Designing a nanobody against a Marinimicrobia OB-fold protein

The target is an OB-fold nucleic acid binding domain-containing protein from a Marinimicrobia bacterium: MGAYGFFLHQKEETKFTDKPSLTISSKDLFWRFEVGEGNNIVGEIVSVSGMITDISDSSISLNNSVICWIEKNSFEKRLNKNDTISLRGRCLGFDKNQKKVQLDYIKILDS

The starting nanobody, numbered sequentially along its chain, is: QVQLVESGGGLVQAGDSLRLSCAASGRIDDDYIVAWFRQAPGKEREFVAAIRLDGGPPYYADSVRGRFTISKDNAKNTVNLRMNSLKSEDTAIYYCAARSWGSGFTVTEKGNLDYWGQGTQVTVSS

Backbone model:
Amino acid sequence: MGAYGFFLHQKEETKFTDKPSLTISSKDLFWRFEVGEGNNIVGEIVSVSGMITDISDSSISLNNSVICWIEKNSFEKRLNKNDTISLRGRCLGFDKNQKKVQLDYIKILDS
Amino acid sequence: QVQLVESGGGLVQAGDSLRLSCAASGRIDDDYIVAWFRQAPGKEREFVAAIRLDGGPPYYADSVRGRFTISKDNAKNTVNLRMNSLKSEDTAIYYCAARSWGSGFTVTEKGNLDYWGQGTQVTVSS
């Protein structure tokens, strides 16, 4: 039962946790935090769509409402300000300094 | 500047329905959130419902979810609160409030709203 049973449970849980808990627009995700219902999403994998409002070496922002932390060399396709994209990431919660919901472990989704 | 005026309050029996309206002077654009709060005698003003004017999903306090409906009437430039299955516990002064979108502070806290109406009384008799 030991390690084999744990490994099987880990695979099953990873399979379910890889599926996003929520598919939502960037503005509606921000709204969840504005109504005090964001804590249920923290730590979950979410699929978020929105318009790119800022791009840096380390981040993509969607609709000035969601900031997506990325690794510098993870840009496989060219992304431009004002592009509409969908992505998947882990919700880290709301950052009062950025005034944005934060995501990490970003995967850009094909349209 | 946004000025808000509530209407539609009154005295009703338990089980009745009532519709409140919040009219904004001038136009409030899609960048605003409108919320209803209420204050029962001897209690703190509490959140009831909120809606984003750009068409996002409405949000309700647990005590009214399923009974109350908040909606925007674009033709009349009003935000309405339809209150069904009223209970004596719903007796309160109902306030319309508004704020621009994007501050990140929760709309369920009265201190985070910028504009307030004068309130309209709803009394539910048993």
């Amino acid at each position: 039962m030991g390690a084999y049973g744990f490994f099987l449970h880990q695979k099953e849980e990873t399979k379910f946790t890889d599926k996003p808990s929520l598919t939502i627009s960037s503005k509606d995700l921000f709204w969840r935090f504005e109504v005090g219902e964001g804590n249920n999403i923290v730590g979950e994998i979410v699929s978020v769509s929105g318009m790119i409002t800022d791009i840096s070496d380390s981040s993509i922002s969607l609709n000035n409402s969601v900031i997506c932390w990325i690794e510098k060399n993870s840009f496989e396709k060219r992304l431009n300000k004002n592009d509409t994209i969908s992505l998947r990431g882990r919700c880290l919660g709301f950052d009062k300094n950025q005034k944005k919901v934060q995501l990490d472990y970003i995967k850009i989704l094909d349209s | 500047q946004v000025q808000l005026v509530e209407s539609g309050g009154g005295l009703v029996q338990a089980g009745d329905s009532l519709r409140l309206s919040c009219a904004a002077s001038g136009r409030i654009d899609d960048d605003y959130i409108v919320a209803w709060f209420r204050q029962a005698p001897g209690k703190e003003r509490e959140f009831v419902a909120a809606i984003r004017l750009d068409g996002g999903p409405p949000y309700y306090a647990d005590s009214v979810r399923g009974r109350f409906t908040i909606s925007k009437d674009n033709a009349k430039n009003t935000v309405n609160l339809r209150m069904n299955s009223l209970k004596s516990e719903d007796t309160a002064i109902y306030y319309c409030a508004a704020r621009s979108w994007g501050s990140g502070f929760t709309v369920t806290e009265k201190g985070n709203l910028d504009y307030w109406g004068q309130g309209t009384q709803v009394t539910v008799s048993s």

All structures and shifts in binding described here are computed, not measured.

Candidate 1 changes binder alanine 50 to serine, glycine 104 to serine and threonine 108 to serine. Ala50 rests against target Trp31, Gly104 grazes target Phe30, Glu34 and Phe94, and Thr108 grazes target Val35. Once these changes are introduced, the predicted interaction weakens greatly. No reliable pose emerges, so the cause is uncertain, though a hydroxyl may suit the tryptophan ring poorly.

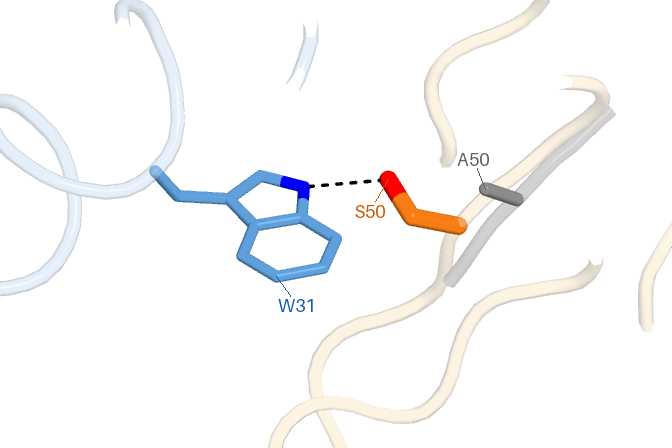
Alanine 50 to serine near target Trp31, with the old side chain gray, the new one orange and target residues blue. These views use one predicted model apiece and draw its polar contacts as dashes; the text counts only contacts that most of the models share.

Candidate 2 changes arginine 52 to glutamate, tyrosine 59 to serine and threonine 106 to asparagine. Arg52 lies against target Lys27 and Trp31 and forms a salt bridge with Asp28. Tyr59 covers target Val35 and Glu37, hydrogen-bonding to the latter, while Thr106 hydrogen-bonds to the target's Glu34 backbone. With these changes, binding is likely to be far poorer. The complex cannot be modelled with confidence, but repulsion between Glu52 and target Asp28 could contribute.

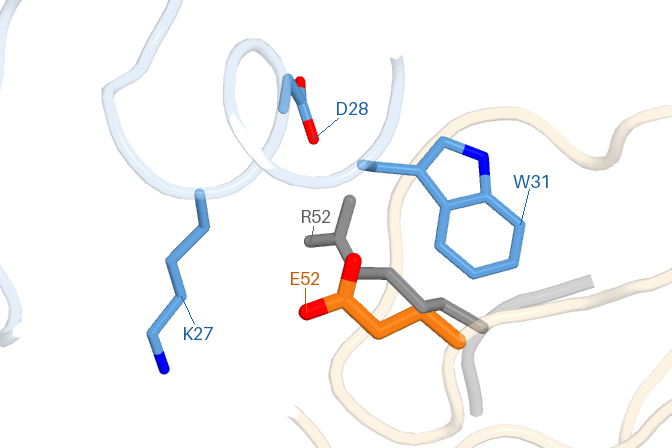
Arginine 52 to glutamate, with target Lys27, Asp28 and Trp31.

Candidate 3 changes aspartate 29 to asparagine and tryptophan 101 to phenylalanine. Asp29 has no steady contact. Trp101, in CDR3, meets target Lys27, Phe30 and Ser65 and hydrogen-bonds to Glu34. The pair is predicted to favor binding, and this becomes the best design so far. Phe101 nestles among target Lys27, Phe30, Trp31 and Glu34, while binder Ser103 and Gly104 gain backbone hydrogen bonds to that glutamate. The smaller ring may let the loop settle, although Asn29, still without steady contact, could also matter.

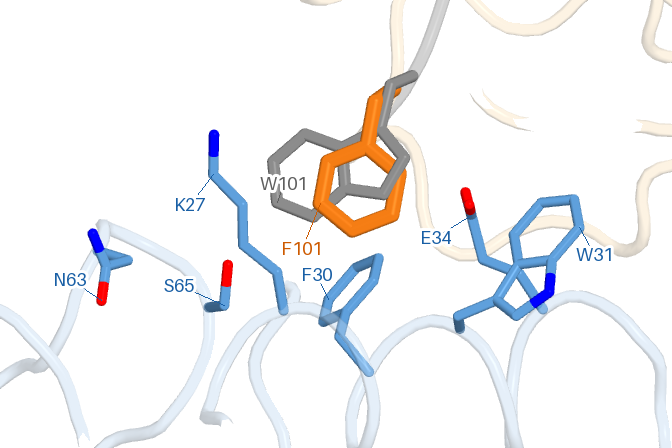
Tryptophan 101 to phenylalanine, with target Lys27, Phe30, Trp31, Glu34 and Ser65.

Candidate 4 changes tyrosine 59 to arginine, arginine 99 to asparagine and valine 107 to arginine. Tyr59 engages target Val35 and Glu37, Arg99 forms a salt bridge with target Glu34, and Val107 hydrogen-bonds to Glu34 backbone to backbone. This variant is expected to bind much more loosely, and it has no dependable pose. Neutral asparagine cannot keep the salt bridge, which is one possible cause.

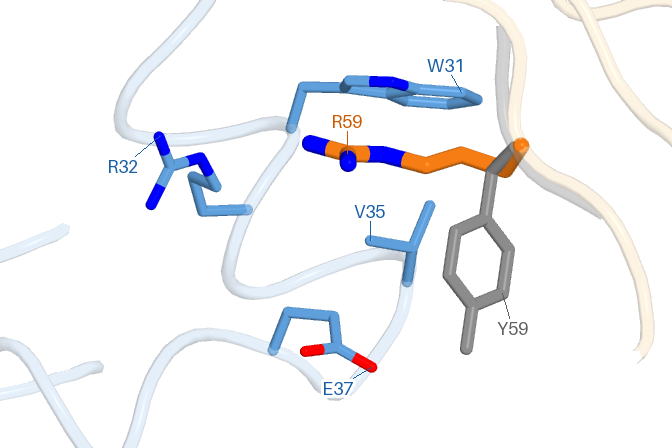
Tyrosine 59 to arginine, overlaid on the earlier pose, with target Trp31, Arg32, Val35 and Glu37.

Candidate 5 changes only threonine 106 to leucine. By now, Thr106 merely brushes target Glu34. The modelled interface afterward is far more stable, making this the best design so far. Leu106 lightly touches target Phe33, Glu34, Val35 and Gly36. A larger nonpolar side chain may shield this surface from water, but such faint contacts do not explain so large a gain.

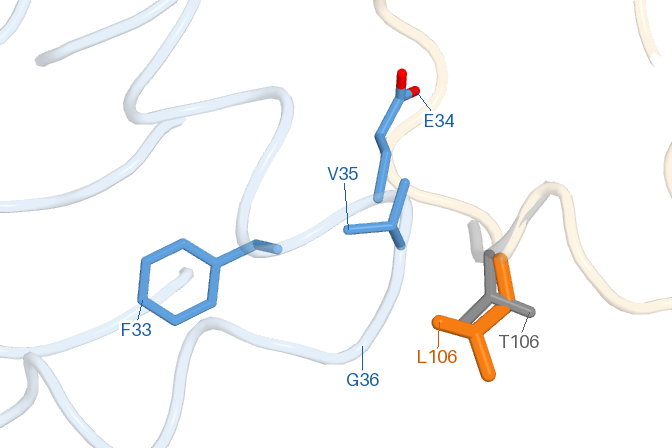
Threonine 106 to leucine, with target Phe33, Glu34, Val35 and Gly36.

Candidate 6 changes proline 57 to arginine, tyrosine 59 to methionine and glycine 102 to proline. Pro57 sits against target Asp28 and Trp31, with a backbone hydrogen bond to the latter. Tyr59 hydrogen-bonds to target Glu37, and the Gly102 backbone to target Glu34. The predicted outcome is a large loss of affinity. Arg57 keeps its backbone bond but brings positive charge close to target Arg32. Met59 contacts target Trp31, Val35 and Glu37, and Pro102 meets target Phe30, but neither retains its predecessor's hydrogen bond. Repulsion and lost bonds may both contribute.

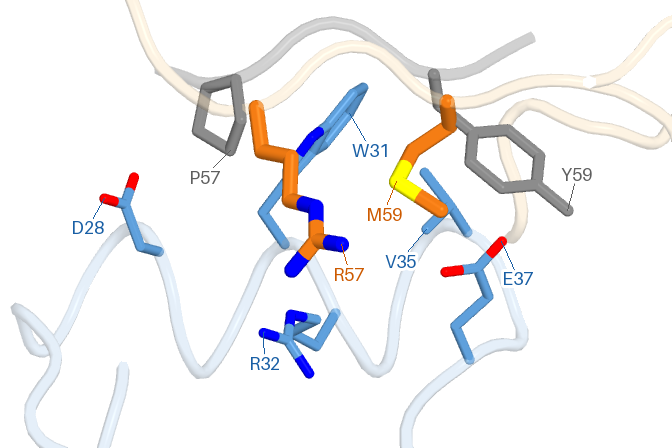
Tyrosine 59 to methionine and proline 57 to arginine, with target Asp28, Trp31, Arg32, Val35 and Glu37.

Candidate 7 changes isoleucine 33 to glutamate and leucine 106 to isoleucine. Ile33 presses against target Trp31, and Leu106 skims the target from Phe33 to Gly36. Once both are in place, the computed interaction weakens sharply and no credible pose remains. Burying a charge against tryptophan is probably costly, though the change at 106 may share responsibility.

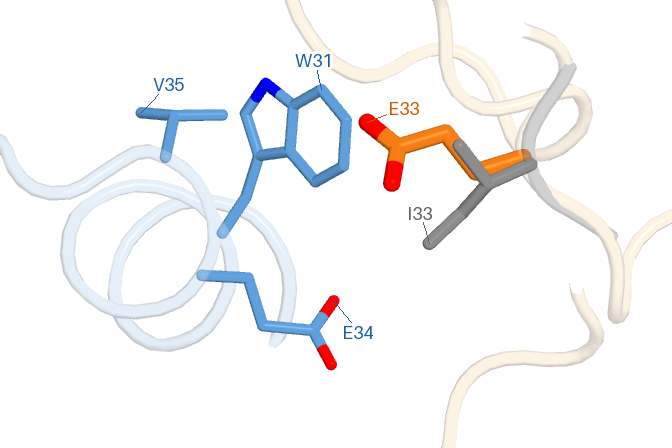
Isoleucine 33 to glutamate, overlaid on the earlier pose, with target Trp31, Glu34 and Val35.

Candidate 8 changes serine 100 to leucine, glycine 102 to leucine and leucine 113 to tryptophan. Of these residues, only Gly102 has a steady contact, its backbone bond to target Glu34. If these changes are made, binding is likely to be better, and this is now the best design so far. Leu102 trades that bond for contact with target Phe30, Asn64 and Ser65. The Ser103 side chain gains a hydrogen bond to target Glu34, while binder Asp54 loses a salt bridge with target Lys27. The added nonpolar contact plausibly helps, though Leu100 and Trp113 could act indirectly.

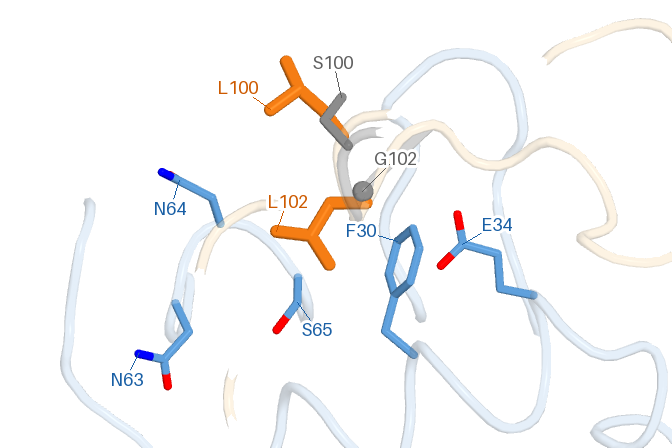
Glycine 102 to leucine and serine 100 to leucine, with target Phe30, Glu34, Asn64 and Ser65.

Candidate 9 changes phenylalanine 101 to methionine and glycine 104 to aspartate. Phe101 fits among target Lys27, Phe30, Trp31 and Glu34, and the Gly104 backbone bonds to Glu34. In the model, the pair seems highly unfavorable to binding. Met101 keeps only target Phe30, and Asp104 swaps the backbone bond for a salt bridge with target Lys99. Binder Leu106 gains contact with target Gly36, but Pro57 slips off target Trp31 and Leu102 off target Asn64 and Ser65. The new contacts apparently cannot offset the lost ones.

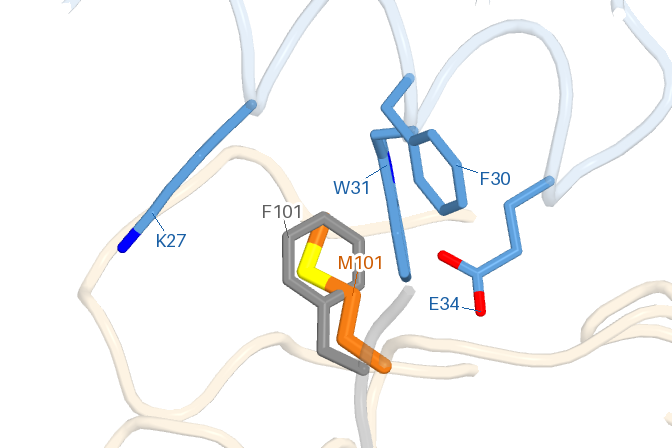
Phenylalanine 101 to methionine, with target Lys27, Phe30, Trp31 and Glu34.

Candidate 10 changes isoleucine 33 to methionine and serine 103 to tryptophan. Ile33 contacts target Trp31, and Ser103 holds target Glu34 through both backbone and side chain. The resulting binder is predicted to hold the target far more loosely. Without a trustworthy pose the reason is unclear, but tryptophan may be too bulky to replace this serine.

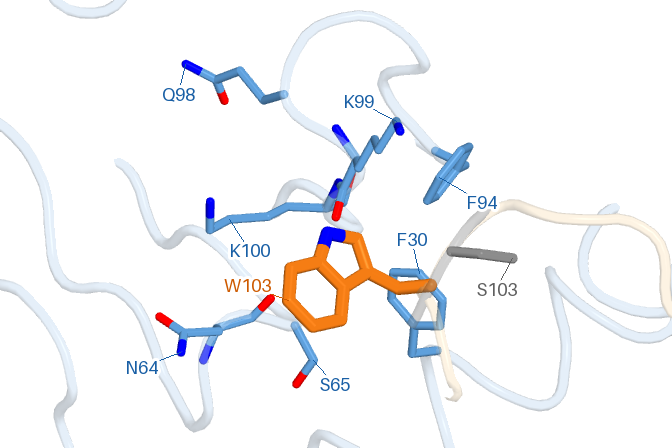
Serine 103 to tryptophan, overlaid on the earlier pose, with target Phe30, Asn64, Ser65, Phe94 and Lys99.

Candidate 11 changes alanine 50 to serine, glycine 56 to aspartate and tyrosine 59 to phenylalanine. Ala50 touches target Trp31, Gly56 grazes target Asp28, and Tyr59 bonds to target Glu37. The computed interface is much less stable, with no convincing pose. Each change is suspect: Ser50 adds polarity, Asp56 puts like charge near target Asp28, and Phe59 lacks the bonding hydroxyl.

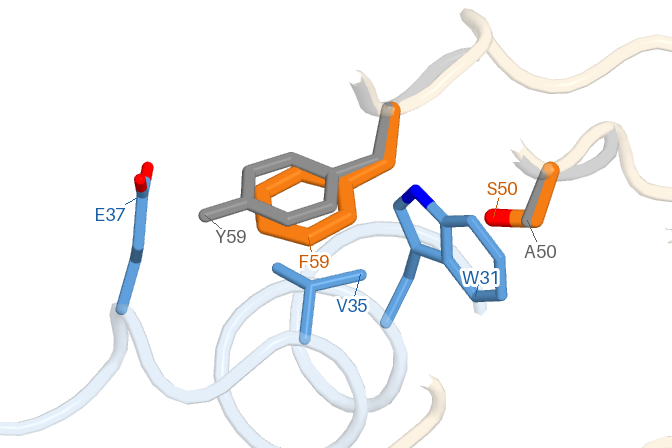
Tyrosine 59 to phenylalanine and alanine 50 to serine, overlaid on the earlier pose, with target Trp31, Val35 and Glu37.

Candidate 12 changes isoleucine 33 to aspartate, arginine 52 to leucine and leucine 102 to alanine. Ile33 and Arg52 flank target Trp31, Arg52 also pairs with target Asp28, and Leu102 covers target Phe30, Asn64 and Ser65. The prediction is a steep loss of affinity, and the binder's placement is uncertain. Giving up nonpolar contact and a salt bridge together is probably too costly.

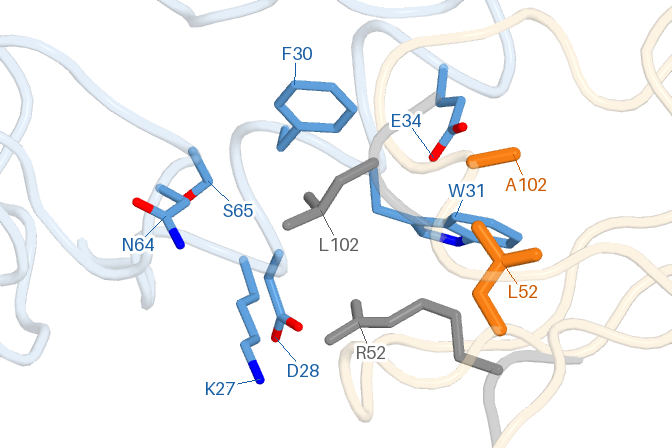
Leucine 102 to alanine and arginine 52 to leucine, overlaid on the earlier pose, with target Asp28, Phe30, Trp31, Asn64 and Ser65.

Candidate 13 changes only serine 103 to glycine, at a residue hydrogen-bonded to target Glu34. Once this is introduced, the predicted interaction weakens. The pose shifts, leaving Gly103 brushing target Asn63, Asn64 and Ser65. Binder Gly104 gains a backbone bond to target Asn64, and Leu106 and Val107 gain contacts with target Glu34. However, Tyr59 loses target Glu37 and Arg99 loses its salt bridge, suggesting that serine helps hold the loop in register.

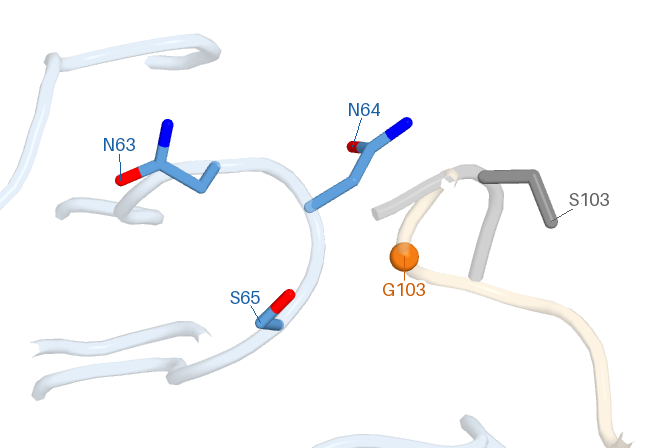
Serine 103 to glycine, with the old binder overlaid on the new pose beside target Asn63, Asn64 and Ser65.

Candidate 14 changes only arginine 52 to methionine. Arg52 spans target Lys27 and Trp31 and pairs with Asp28. With this change, binding is likely to be far poorer. Met52 retains only target Trp31, and a restored salt bridge between binder Asp54 and target Lys27 does not compensate. The position seems to need positive charge as well as length.

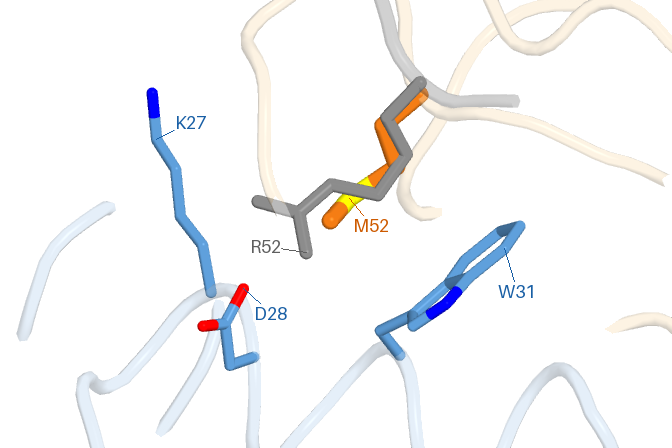
Arginine 52 to methionine, with target Lys27, Asp28 and Trp31.

Candidate 15 changes only phenylalanine 101 to leucine, replacing the ring set among target Lys27, Phe30, Trp31 and Glu34. This is predicted to be unfavorable to binding. Leu101 reaches only target Trp31. Binder Arg52 also loses target Lys27, Leu102 loses target Asn64, and Ser103 loses its side-chain bond to target Glu34. The phenyl ring probably both fills the site and positions its neighbors.

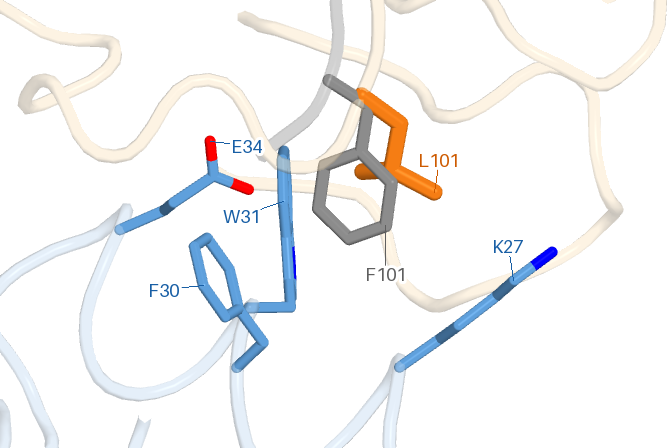
Phenylalanine 101 to leucine, with target Lys27, Phe30, Trp31 and Glu34.

Candidate 16 changes phenylalanine 101 to tyrosine and leucine 102 to valine. Both residues touch target Phe30, with Phe101 extending to Lys27, Trp31 and Glu34, and Leu102 to Asn64 and Ser65. This variant is expected to bind much more loosely. The pose shifts: Tyr101 keeps only target Lys27 and Trp31, and Val102 has no steady contact. Binder Pro57 moves onto target Val35 and Glu37, Tyr59 leaves Glu37 for target Trp31, and Arg52 loses target Lys27. The added hydroxyl, the shorter side chain or both may be responsible.

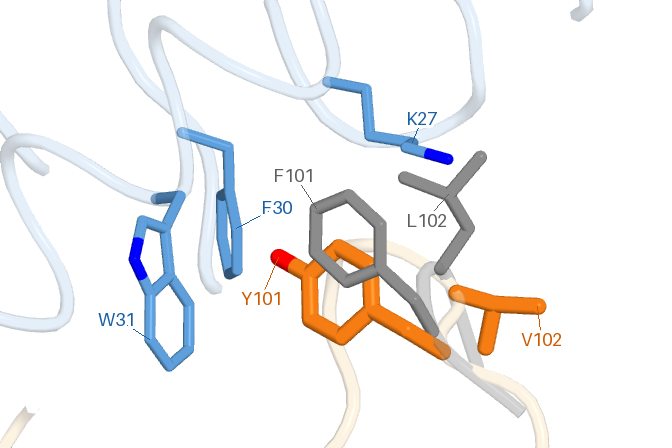
Phenylalanine 101 to tyrosine and leucine 102 to valine, with the old binder overlaid on the new pose beside target Lys27, Phe30 and Trp31.

The best design overall is candidate 8, predicted to bind far better than the start through a confidently modelled interface. It carries Asn29, Leu100, Phe101, Leu102, Leu106 and Trp113: QVQLVESGGGLVQAGDSLRLSCAASGRINDDYIVAWFRQAPGKEREFVAAIRLDGGPPYYADSVRGRFTISKDNAKNTVNLRMNSLKSEDTAIYYCAARLFLSGFLVTEKGNWDYWGQGTQVTVSS

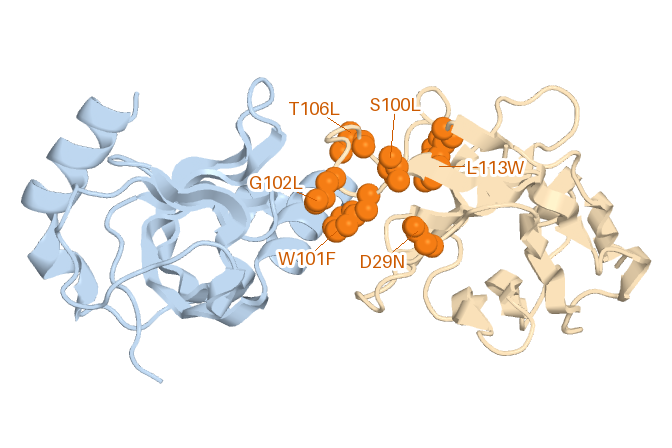
The final complex, with the target pale blue, the binder pale orange and side chains that differ from the start as orange spheres.

The predictions favor a binder that grips the target's helical residues from Lys27 to Glu37. Target Trp31 takes nonpolar contact from binder Ile33, Ala50, Pro57, Phe101 and Val107, while target Phe30 suits phenylalanine at 101 and leucine at 102. The target's acidic residues call for complementary partners: Arg52 for Asp28, Tyr59 for Glu37, and Arg99, Ser103 and the backbones of Gly104 and Val107 for Glu34. Leucine is strongly favored over threonine at 106, despite its light contact.

Single changes argue against losing the arginine at 52, the ring at 101 or the serine at 103. Combined changes suggest, less firmly, avoiding polar or charged groups at 33 and 50, loss of the hydroxyl at 59, and like charges near target Asp28 or Arg32.